Researcher: An aspartate sits amid the helical surface where this minibinder meets its target, the HTH-type transcriptional regulator AdhR from Alphaproteobacteria.

The target sequence is: MRIGTFAARSGLSPDTIRYYERIGLMPPPPRDTAGRRSYGADELAWASFLCKLQVMDMPIRDRLAYGRLRAEGDATVGDRLAILELHRANLVKRQAEIADCVAVLDAKIDHYRRLEPARETATDEQGSTHDDGRGGRRPRRR

The starting binder, 64 residues long, is: DEEPELTEEDEAALRRLRERFEANGYEVSDEAYERSRKIYRAVNGREYSSDALYEAFRHIAKRR

The predicted pose of the binder on its target:
Amino acid sequence: MRIGTFAARSGLSPDTIRYYERIGLMPPPPRDTAGRRSYGADELAWASFLCKLQVMDMPIRDRLAYGRLRAEGDATVGDRLAILELHRANLVKRQAEIADCVAVLDAKIDHYRRLEPARETATDEQGSTHDDGRGGRRPRRR
Amino acid sequence: DEEPELTEEDEAALRRLRERFEANGYEVSDEAYERSRKIYRAVNGREYSSDALYEAFRHIAKRR
């Protein structure tokens, strides 16, 4: 497939794909007779996984380390697992920090809502929404 | 390429990690230790807590 279709299916932008090729995170793809990049199923599987690592904010040096180990074959599965577990630990720490930020905002928002009781009330005319969390974790209060 | 050299503090952290596995009834071969050292250097292991390193590197240790 051409780079445009490959980008759409992998979730990576064409610029990111070119960047990963330059730094060795993705091998150079085969080229067709017209000299165009020709991406296959193996490239798609790897690029799709790299897209997930990017979305979860894995540092580029950690992604490069993972890629080098992957290229060495199945003997490095344990080492690759270690990289993923270290990043998971980082994400758990950041998740707690975000929860604290949400708790701070909740307290501030509640404070301002109590300062507004003198307004016209009892009518929900503007389709007013609740500030309920949706699809997310329950905030921690402090 | 531009993995930073391990400092003496890094080397001490890696030795403490090995000692922790051994204290918990595991054995860490010199080869496994060198693998953990390479990974630690590659991911800048000083940014992680000793507990995170212990959990992530448990594949290097074998129960005695």

How do they fit together?

Modeller: All the structures and binding outcomes here come from computation, and none has been measured. That aspartate, target Asp79, forms a salt bridge with binder Arg35, lies against binder Ile39 and hydrogen-bonds to binder His59. Nearby, the binder's Val43, Tyr48, Ala56 and Phe57 cover a nonpolar patch formed by the target's Ala82, Ile83 and Leu86.

Researcher: Taking this as the parent sequence, what does R35H/I39K do?

Modeller: Predicted affinity falls. Both positions lie in binder helix 2 and originally contact target Asp79. The mutant cannot be placed reliably, so its contacts are unknown. Histidine is shorter than arginine and mostly uncharged, which may cost the salt bridge, and lysine apparently does not compensate.

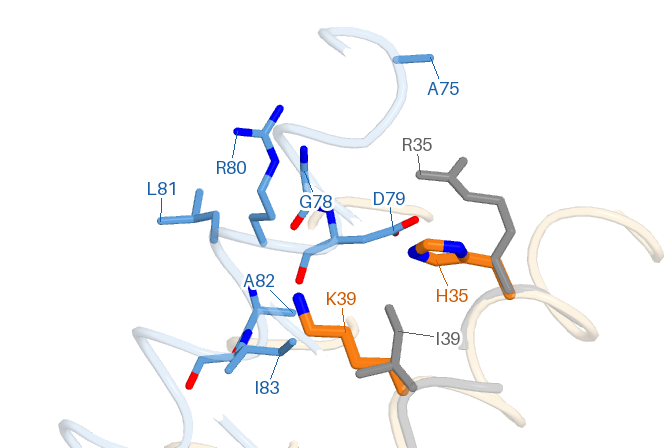
R35H/I39K is laid onto the parent's pose near target Asp79 and Ile83, with old side chains gray, new ones orange and target residues blue. These views use one predicted model apiece and draw its polar contacts as dashes; some don't hold up in repeat predictions, and the text doesn't count them.

Researcher: What about I39H/R58S?

Modeller: The pair is computed to be unfavorable. It makes the binder side chain against target Asp79 more polar and removes the helix 3 arginine that pairs with target Glu85. No dependable bound structure emerges, and either mutation could be responsible.

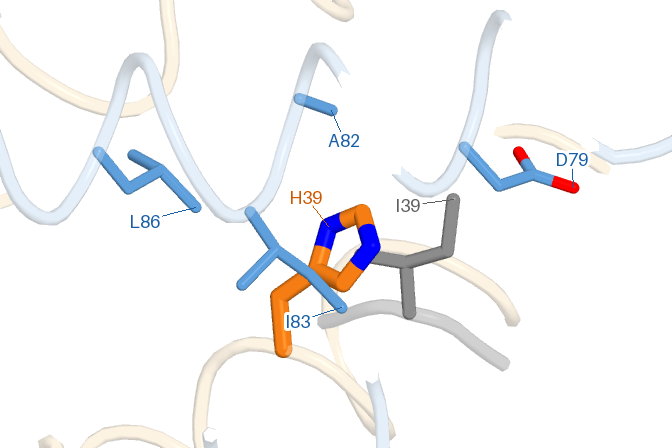
I39H is shown beside target Asp79, Ala82, Ile83 and Leu86.

Researcher: And I39R/E55Y?

Modeller: This design is predicted to diminish binding. Binder Glu55, in helix 3, only grazes target Glu85, whereas Ile39 rests on target Asp79. Arginine beside an aspartate looks attractive, but the mutant's placement is too uncertain to show a salt bridge. Compact nonpolar packing may matter more there than charge.

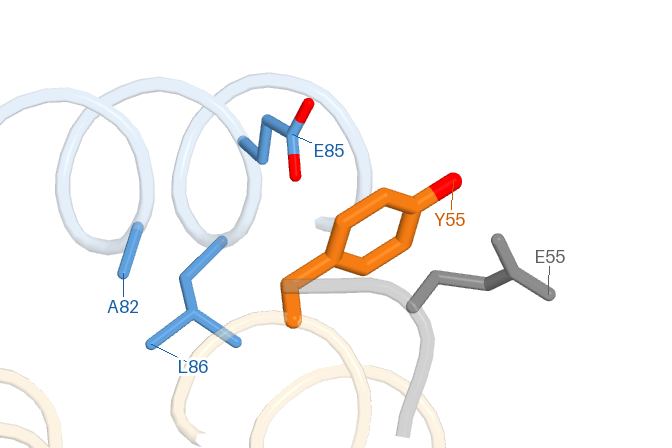
E55Y is overlaid on the parent's pose near target Ala82, Glu85 and Leu86.

Researcher: How does A42W/V43R fare?

Modeller: It is predicted to be deleterious. In binder helix 2, Ala42 skims the target's Arg61, Asp62, Ala65 and Arg68, while Val43 sits against its Asp62 and Ile83. Two much larger side chains may crowd this area, though there is no trustworthy pose to confirm it.

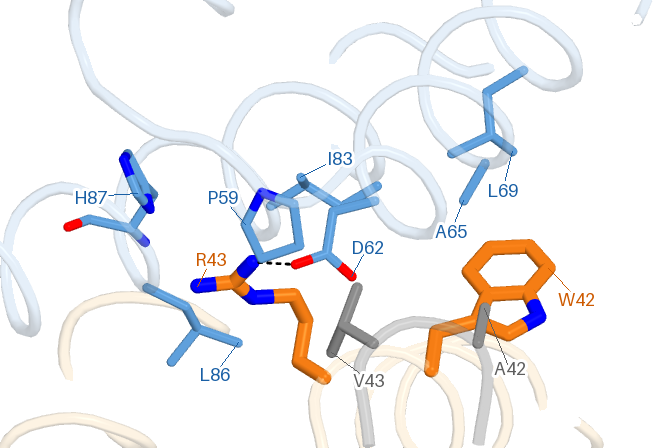
A42W/V43R appears with target Asp62, Ala65, Ile83 and Leu86.

Researcher: What happens with A52D/E55R?

Modeller: Predicted affinity rises, and both mutations enter the parent sequence. In binder helix 3, Ala52 only brushes target Leu86 and Ala89, whereas Asp52 settles against Ala89. Binder Phe57 also gains contact with Leu86. Binder Arg55, like the glutamate it replaces, hardly reaches target Glu85, but reversing the charge may ease repulsion. Neither mutation can take the credit alone.

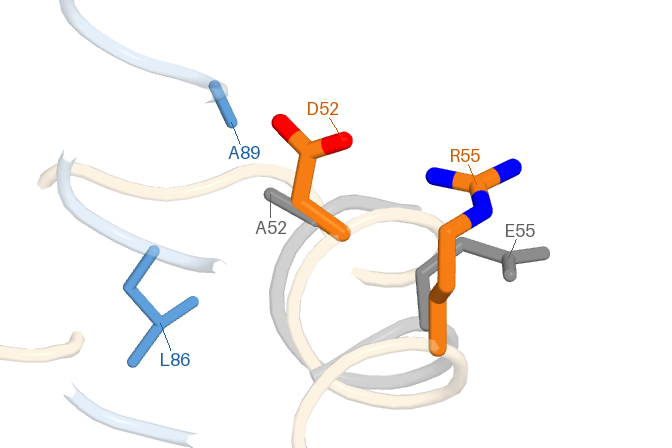
A52D/E55R is shown with target Leu86 and Ala89.

Researcher: What does F57E do?

Modeller: Predicted affinity falls sharply. Binder Phe57, in helix 3, lays its ring against target Leu86, and with glutamate there the complex is no longer well defined. The likely reason is that a charged carboxylate makes a poor cover for a leucine.

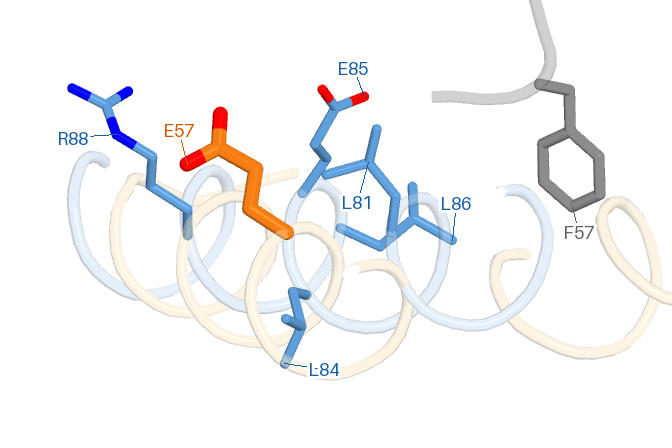
F57E is superimposed on the parent's pose near target Leu81, Glu85 and Leu86.

Researcher: And V43M/F57Y?

Modeller: That design is computed to be highly unfavorable. Binder Val43 meets target Asp62 and Ile83, and binder Phe57 meets target Leu86, but their replacements cannot be located with confidence. Methionine adds length and tyrosine a hydroxyl, so at least one of these sites may have little room to spare.

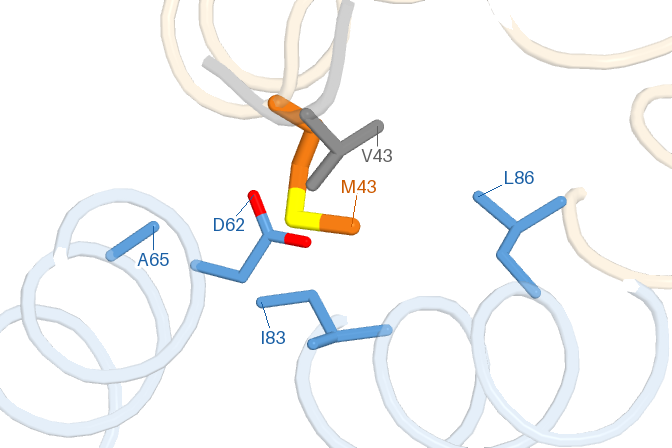
V43M is drawn among target Asp62, Ala65, Ile83 and Leu86.

Researcher: What comes of I39Y/Y48I?

Modeller: It is predicted to diminish binding greatly. The binder gains a bulky ring where Ile39 meets target Asp79, and loses one where Tyr48, in a loop, covers target Leu86. A mismatch of shape at either site is plausible, but the bound arrangement is unresolved.

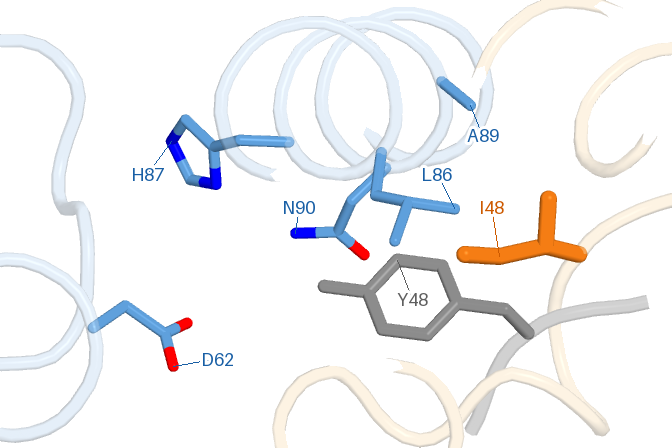
Y48I is shown near target Leu86, Ala89 and Asn90.

Researcher: How about F21L?

Modeller: This mutation is predicted to be beneficial and joins the parent sequence. Position 21, in binder helix 1, makes no lasting target contact with either side chain. Elsewhere, binder His59 gives up hydrogen bonds to target Gly78 and Asp79, gaining packing against Leu81 and Glu85 and a hydrogen bond to Glu85. Leucine may adjust how the binder's helices sit together, but no direct contact explains the gain.

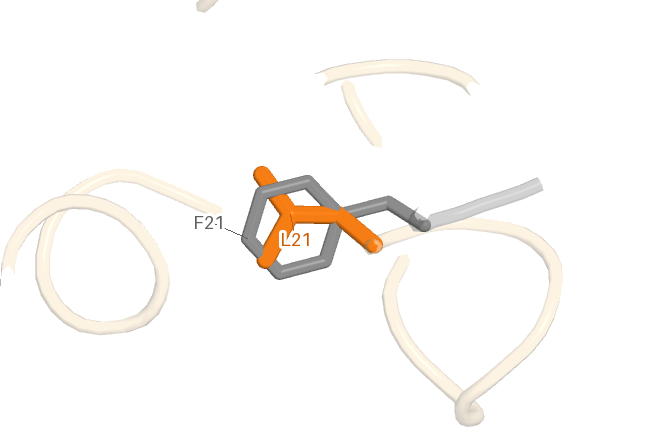
F21L is shown with no target residue close enough to draw.

Researcher: What is the effect of E3L/Y54F?

Modeller: It is predicted to be neutral, so the parent sequence stays. Binder Glu3, in a loop, forms a salt bridge with target Arg68, whereas Leu3 merely grazes target Arg61. Position 54, in binder helix 3, has no steady partner on the target either way. That salt bridge therefore appears dispensable.

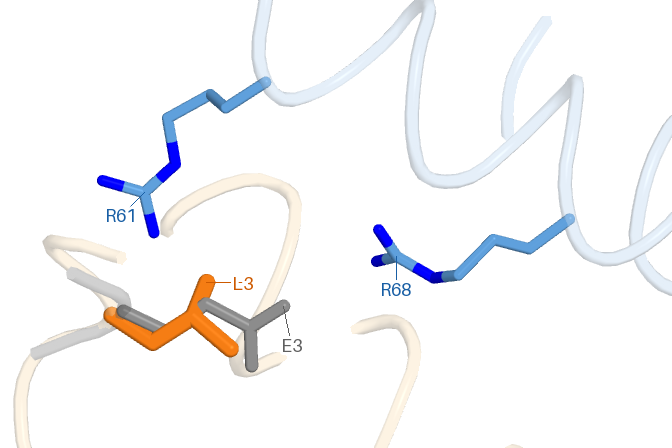
E3L appears beside target Arg61 and Arg68.

Researcher: How does I39K/A56H compare?

Modeller: Predicted affinity falls a long way. In the parent sequence, binder Ile39 lies against target Asp79, and binder Ala56, in helix 3, nestles against target Ala82 and Leu86. The mutant's position on the target is uncertain. A histidine ring may not fit where alanine's methyl group sits, but every design replacing Ile39 has also lost predicted affinity, so the blame cannot be divided.

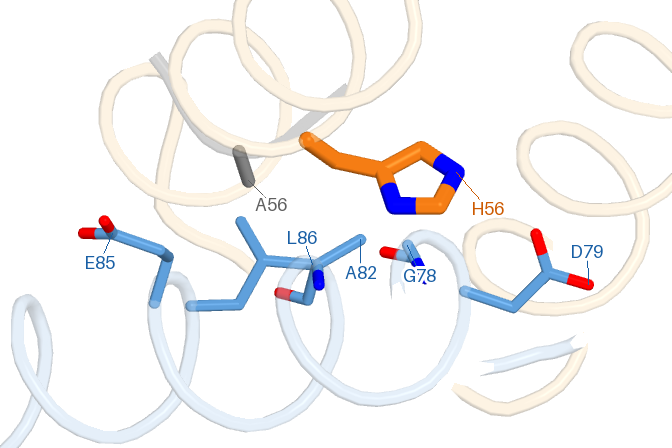
A56H is laid onto the parent's pose near target Asp79, Ala82, Glu85 and Leu86.

Researcher: And R35Q/E47S?

Modeller: The pair is computed to be unfavorable. Binder Gln35 still lies against target Asp79, but offers a neutral hydrogen bond in place of arginine's salt bridge. In the binder loop, Ser47 loses glutamate's faint contact with target Lys93. The lost charge pair at Asp79 seems the likelier cause, although both mutations may contribute.

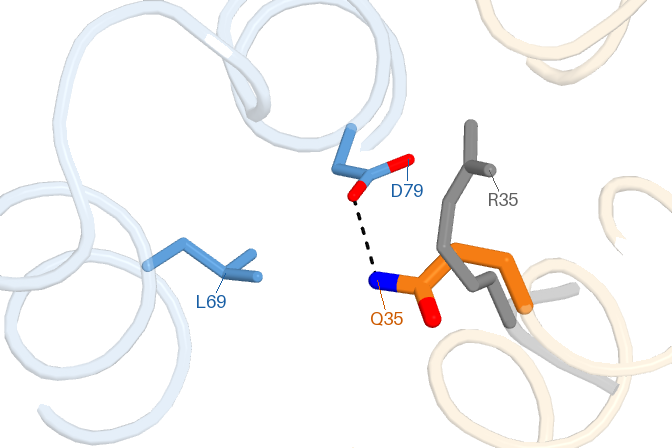
R35Q is shown with target Leu69 and Asp79.

Researcher: What about R35K/D52Q?

Modeller: The design is predicted to be strongly deleterious. Binder Lys35 keeps the positive charge but loses the packing and salt bridge at target Asp79, only brushing it and Ala75. Binder Gln52 rests on target Ala89 as aspartate does. This suggests that arginine's reach and broad guanidinium group matter, though the charge lost at position 52 could count too.

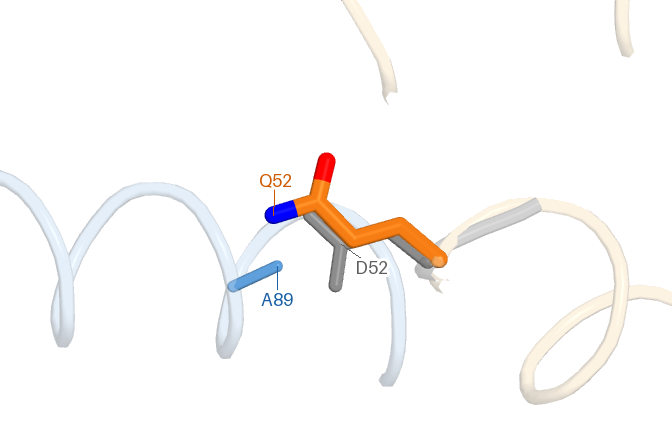
D52Q is drawn next to target Ala89.

Researcher: How does A42V/N44I turn out?

Modeller: It is predicted to boost binding, and this design becomes the parent sequence. Binder Val42 keeps alanine's backbone hydrogen bond to target Arg61 and adds packing against Arg61, Asp62 and Ala65, plausibly filling a shallow gap. Binder loop position 44 scarcely contacts Arg61 before or after. Meanwhile, binder Val43 shifts from target Asp62 to Leu86, and binder Arg46 comes against target Pro59, although this brings it near the like charge of Arg61.

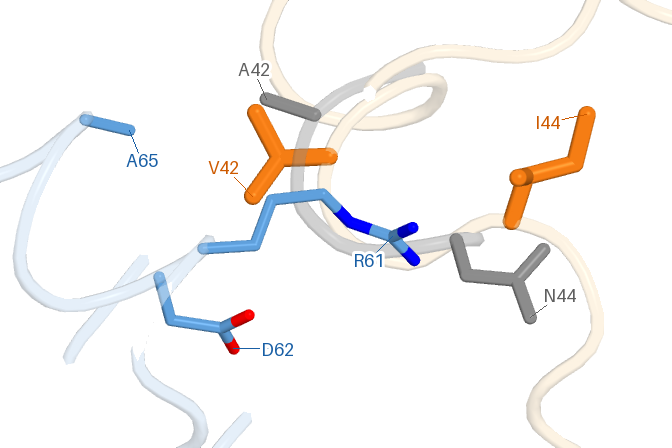
A42V/N44I is shown beside target Arg61, Asp62 and Ala65.

Researcher: What does R46M/I60N do?

Modeller: Predicted affinity falls steeply. In the parent sequence, the binder's loop residue Arg46 touches target Pro59 and forms a salt bridge with Asp62, while its helix 3 residue Ile60 covers target Asp79 and Ala82. The mutant has no convincing bound position. Methionine cannot make the salt bridge and asparagine offers less nonpolar surface, so either could explain the loss.

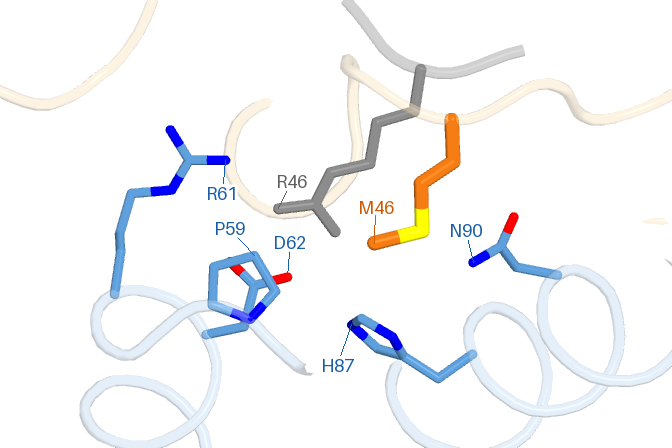
R46M appears near target Pro59, Arg61 and Asp62.

Researcher: And Y48H?

Modeller: This mutation is computed to be very unfavorable. Binder Tyr48 spans target Leu86, Ala89 and Asn90 and hydrogen-bonds to Asn90. His48 retains only the Leu86 contact, and a new backbone hydrogen bond between binder Ile44 and target Arg61 does not make up the difference. The smaller ring probably lacks the reach to serve both the nonpolar patch and its polar edge.

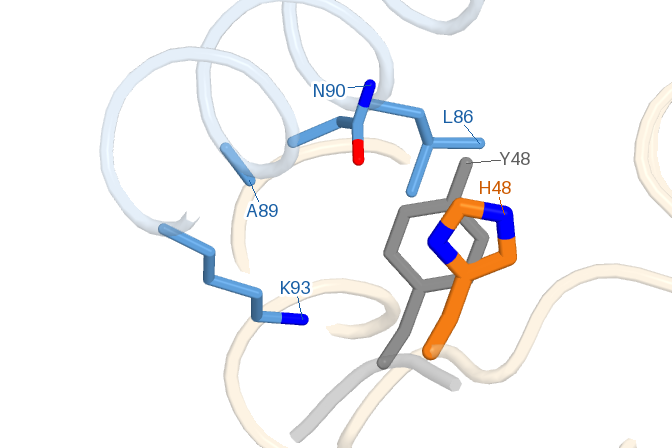
Y48H is shown with target Leu86, Ala89, Asn90 and Lys93.

Researcher: What happens with V42A?

Modeller: The reversion is predicted to diminish binding greatly. Binder Ala42 loses valine's packing against target Arg61, Asp62 and Ala65, along with the backbone hydrogen bond. Binder Val43 slips from target Leu86 back to Asp62, and binder Arg46 leaves target Pro59. New contacts from binder Ile39 to target Leu69 and binder Ile44 to target Arg61 do not compensate. Since Ile44 is still present, this isolates valine's contribution in the parent sequence.

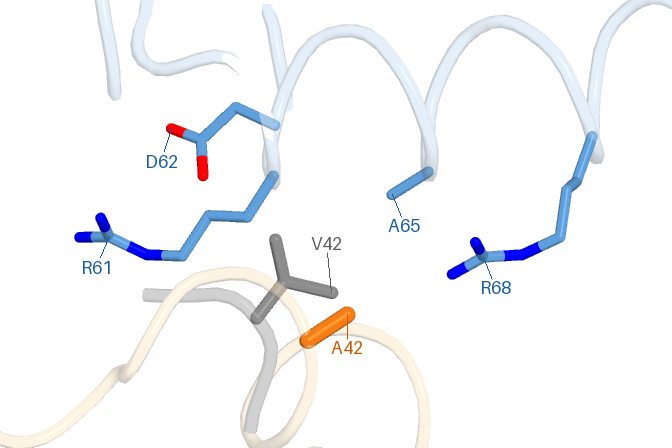
V42A is drawn beside target Arg61, Asp62, Ala65 and Arg68.

Researcher: Which design is best overall?

Modeller: The one carrying F21L/A42V/N44I/A52D/E55R. Its predicted affinity is far above that of the starting binder, and its interface is modelled with confidence.

Its sequence is: DEEPELTEEDEAALRRLRERLEANGYEVSDEAYERSRKIYRVVIGREYSSDDLYRAFRHIAKRR

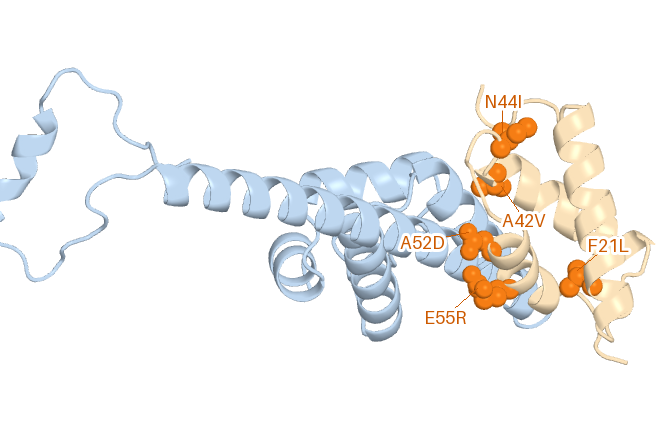
The whole final complex shows the target in pale blue and the binder in pale orange, with side chains that differ from the start as orange spheres.

Researcher: So what does this target want from a binder?

Modeller: The predictions favor nonpolar cover over target Leu86, supplied by binder Val43, Tyr48, Ala56 and Phe57. Single mutations give the clearest support to three binder side chains: a nonpolar ring at 57, a tyrosine at 48 that reaches target Asn90, and a valine at 42 against target Arg61, Asp62 and Ala65.

Paired mutations suggest, less firmly, keeping binder Arg35 for target Asp79, with isoleucines at binder positions 39 and 60 beside it. They also favor a compact residue at 43, a small one at 56, Asp52 together with Arg55, and Arg46 for target Asp62. Away from the interface, leucine is preferred to phenylalanine at binder position 21.

The predictions argue against putting charge or extra bulk at binder positions 39, 43, 56 and 57, and against assuming that a similar side chain, such as lysine for arginine or histidine for tyrosine, will make the same contacts.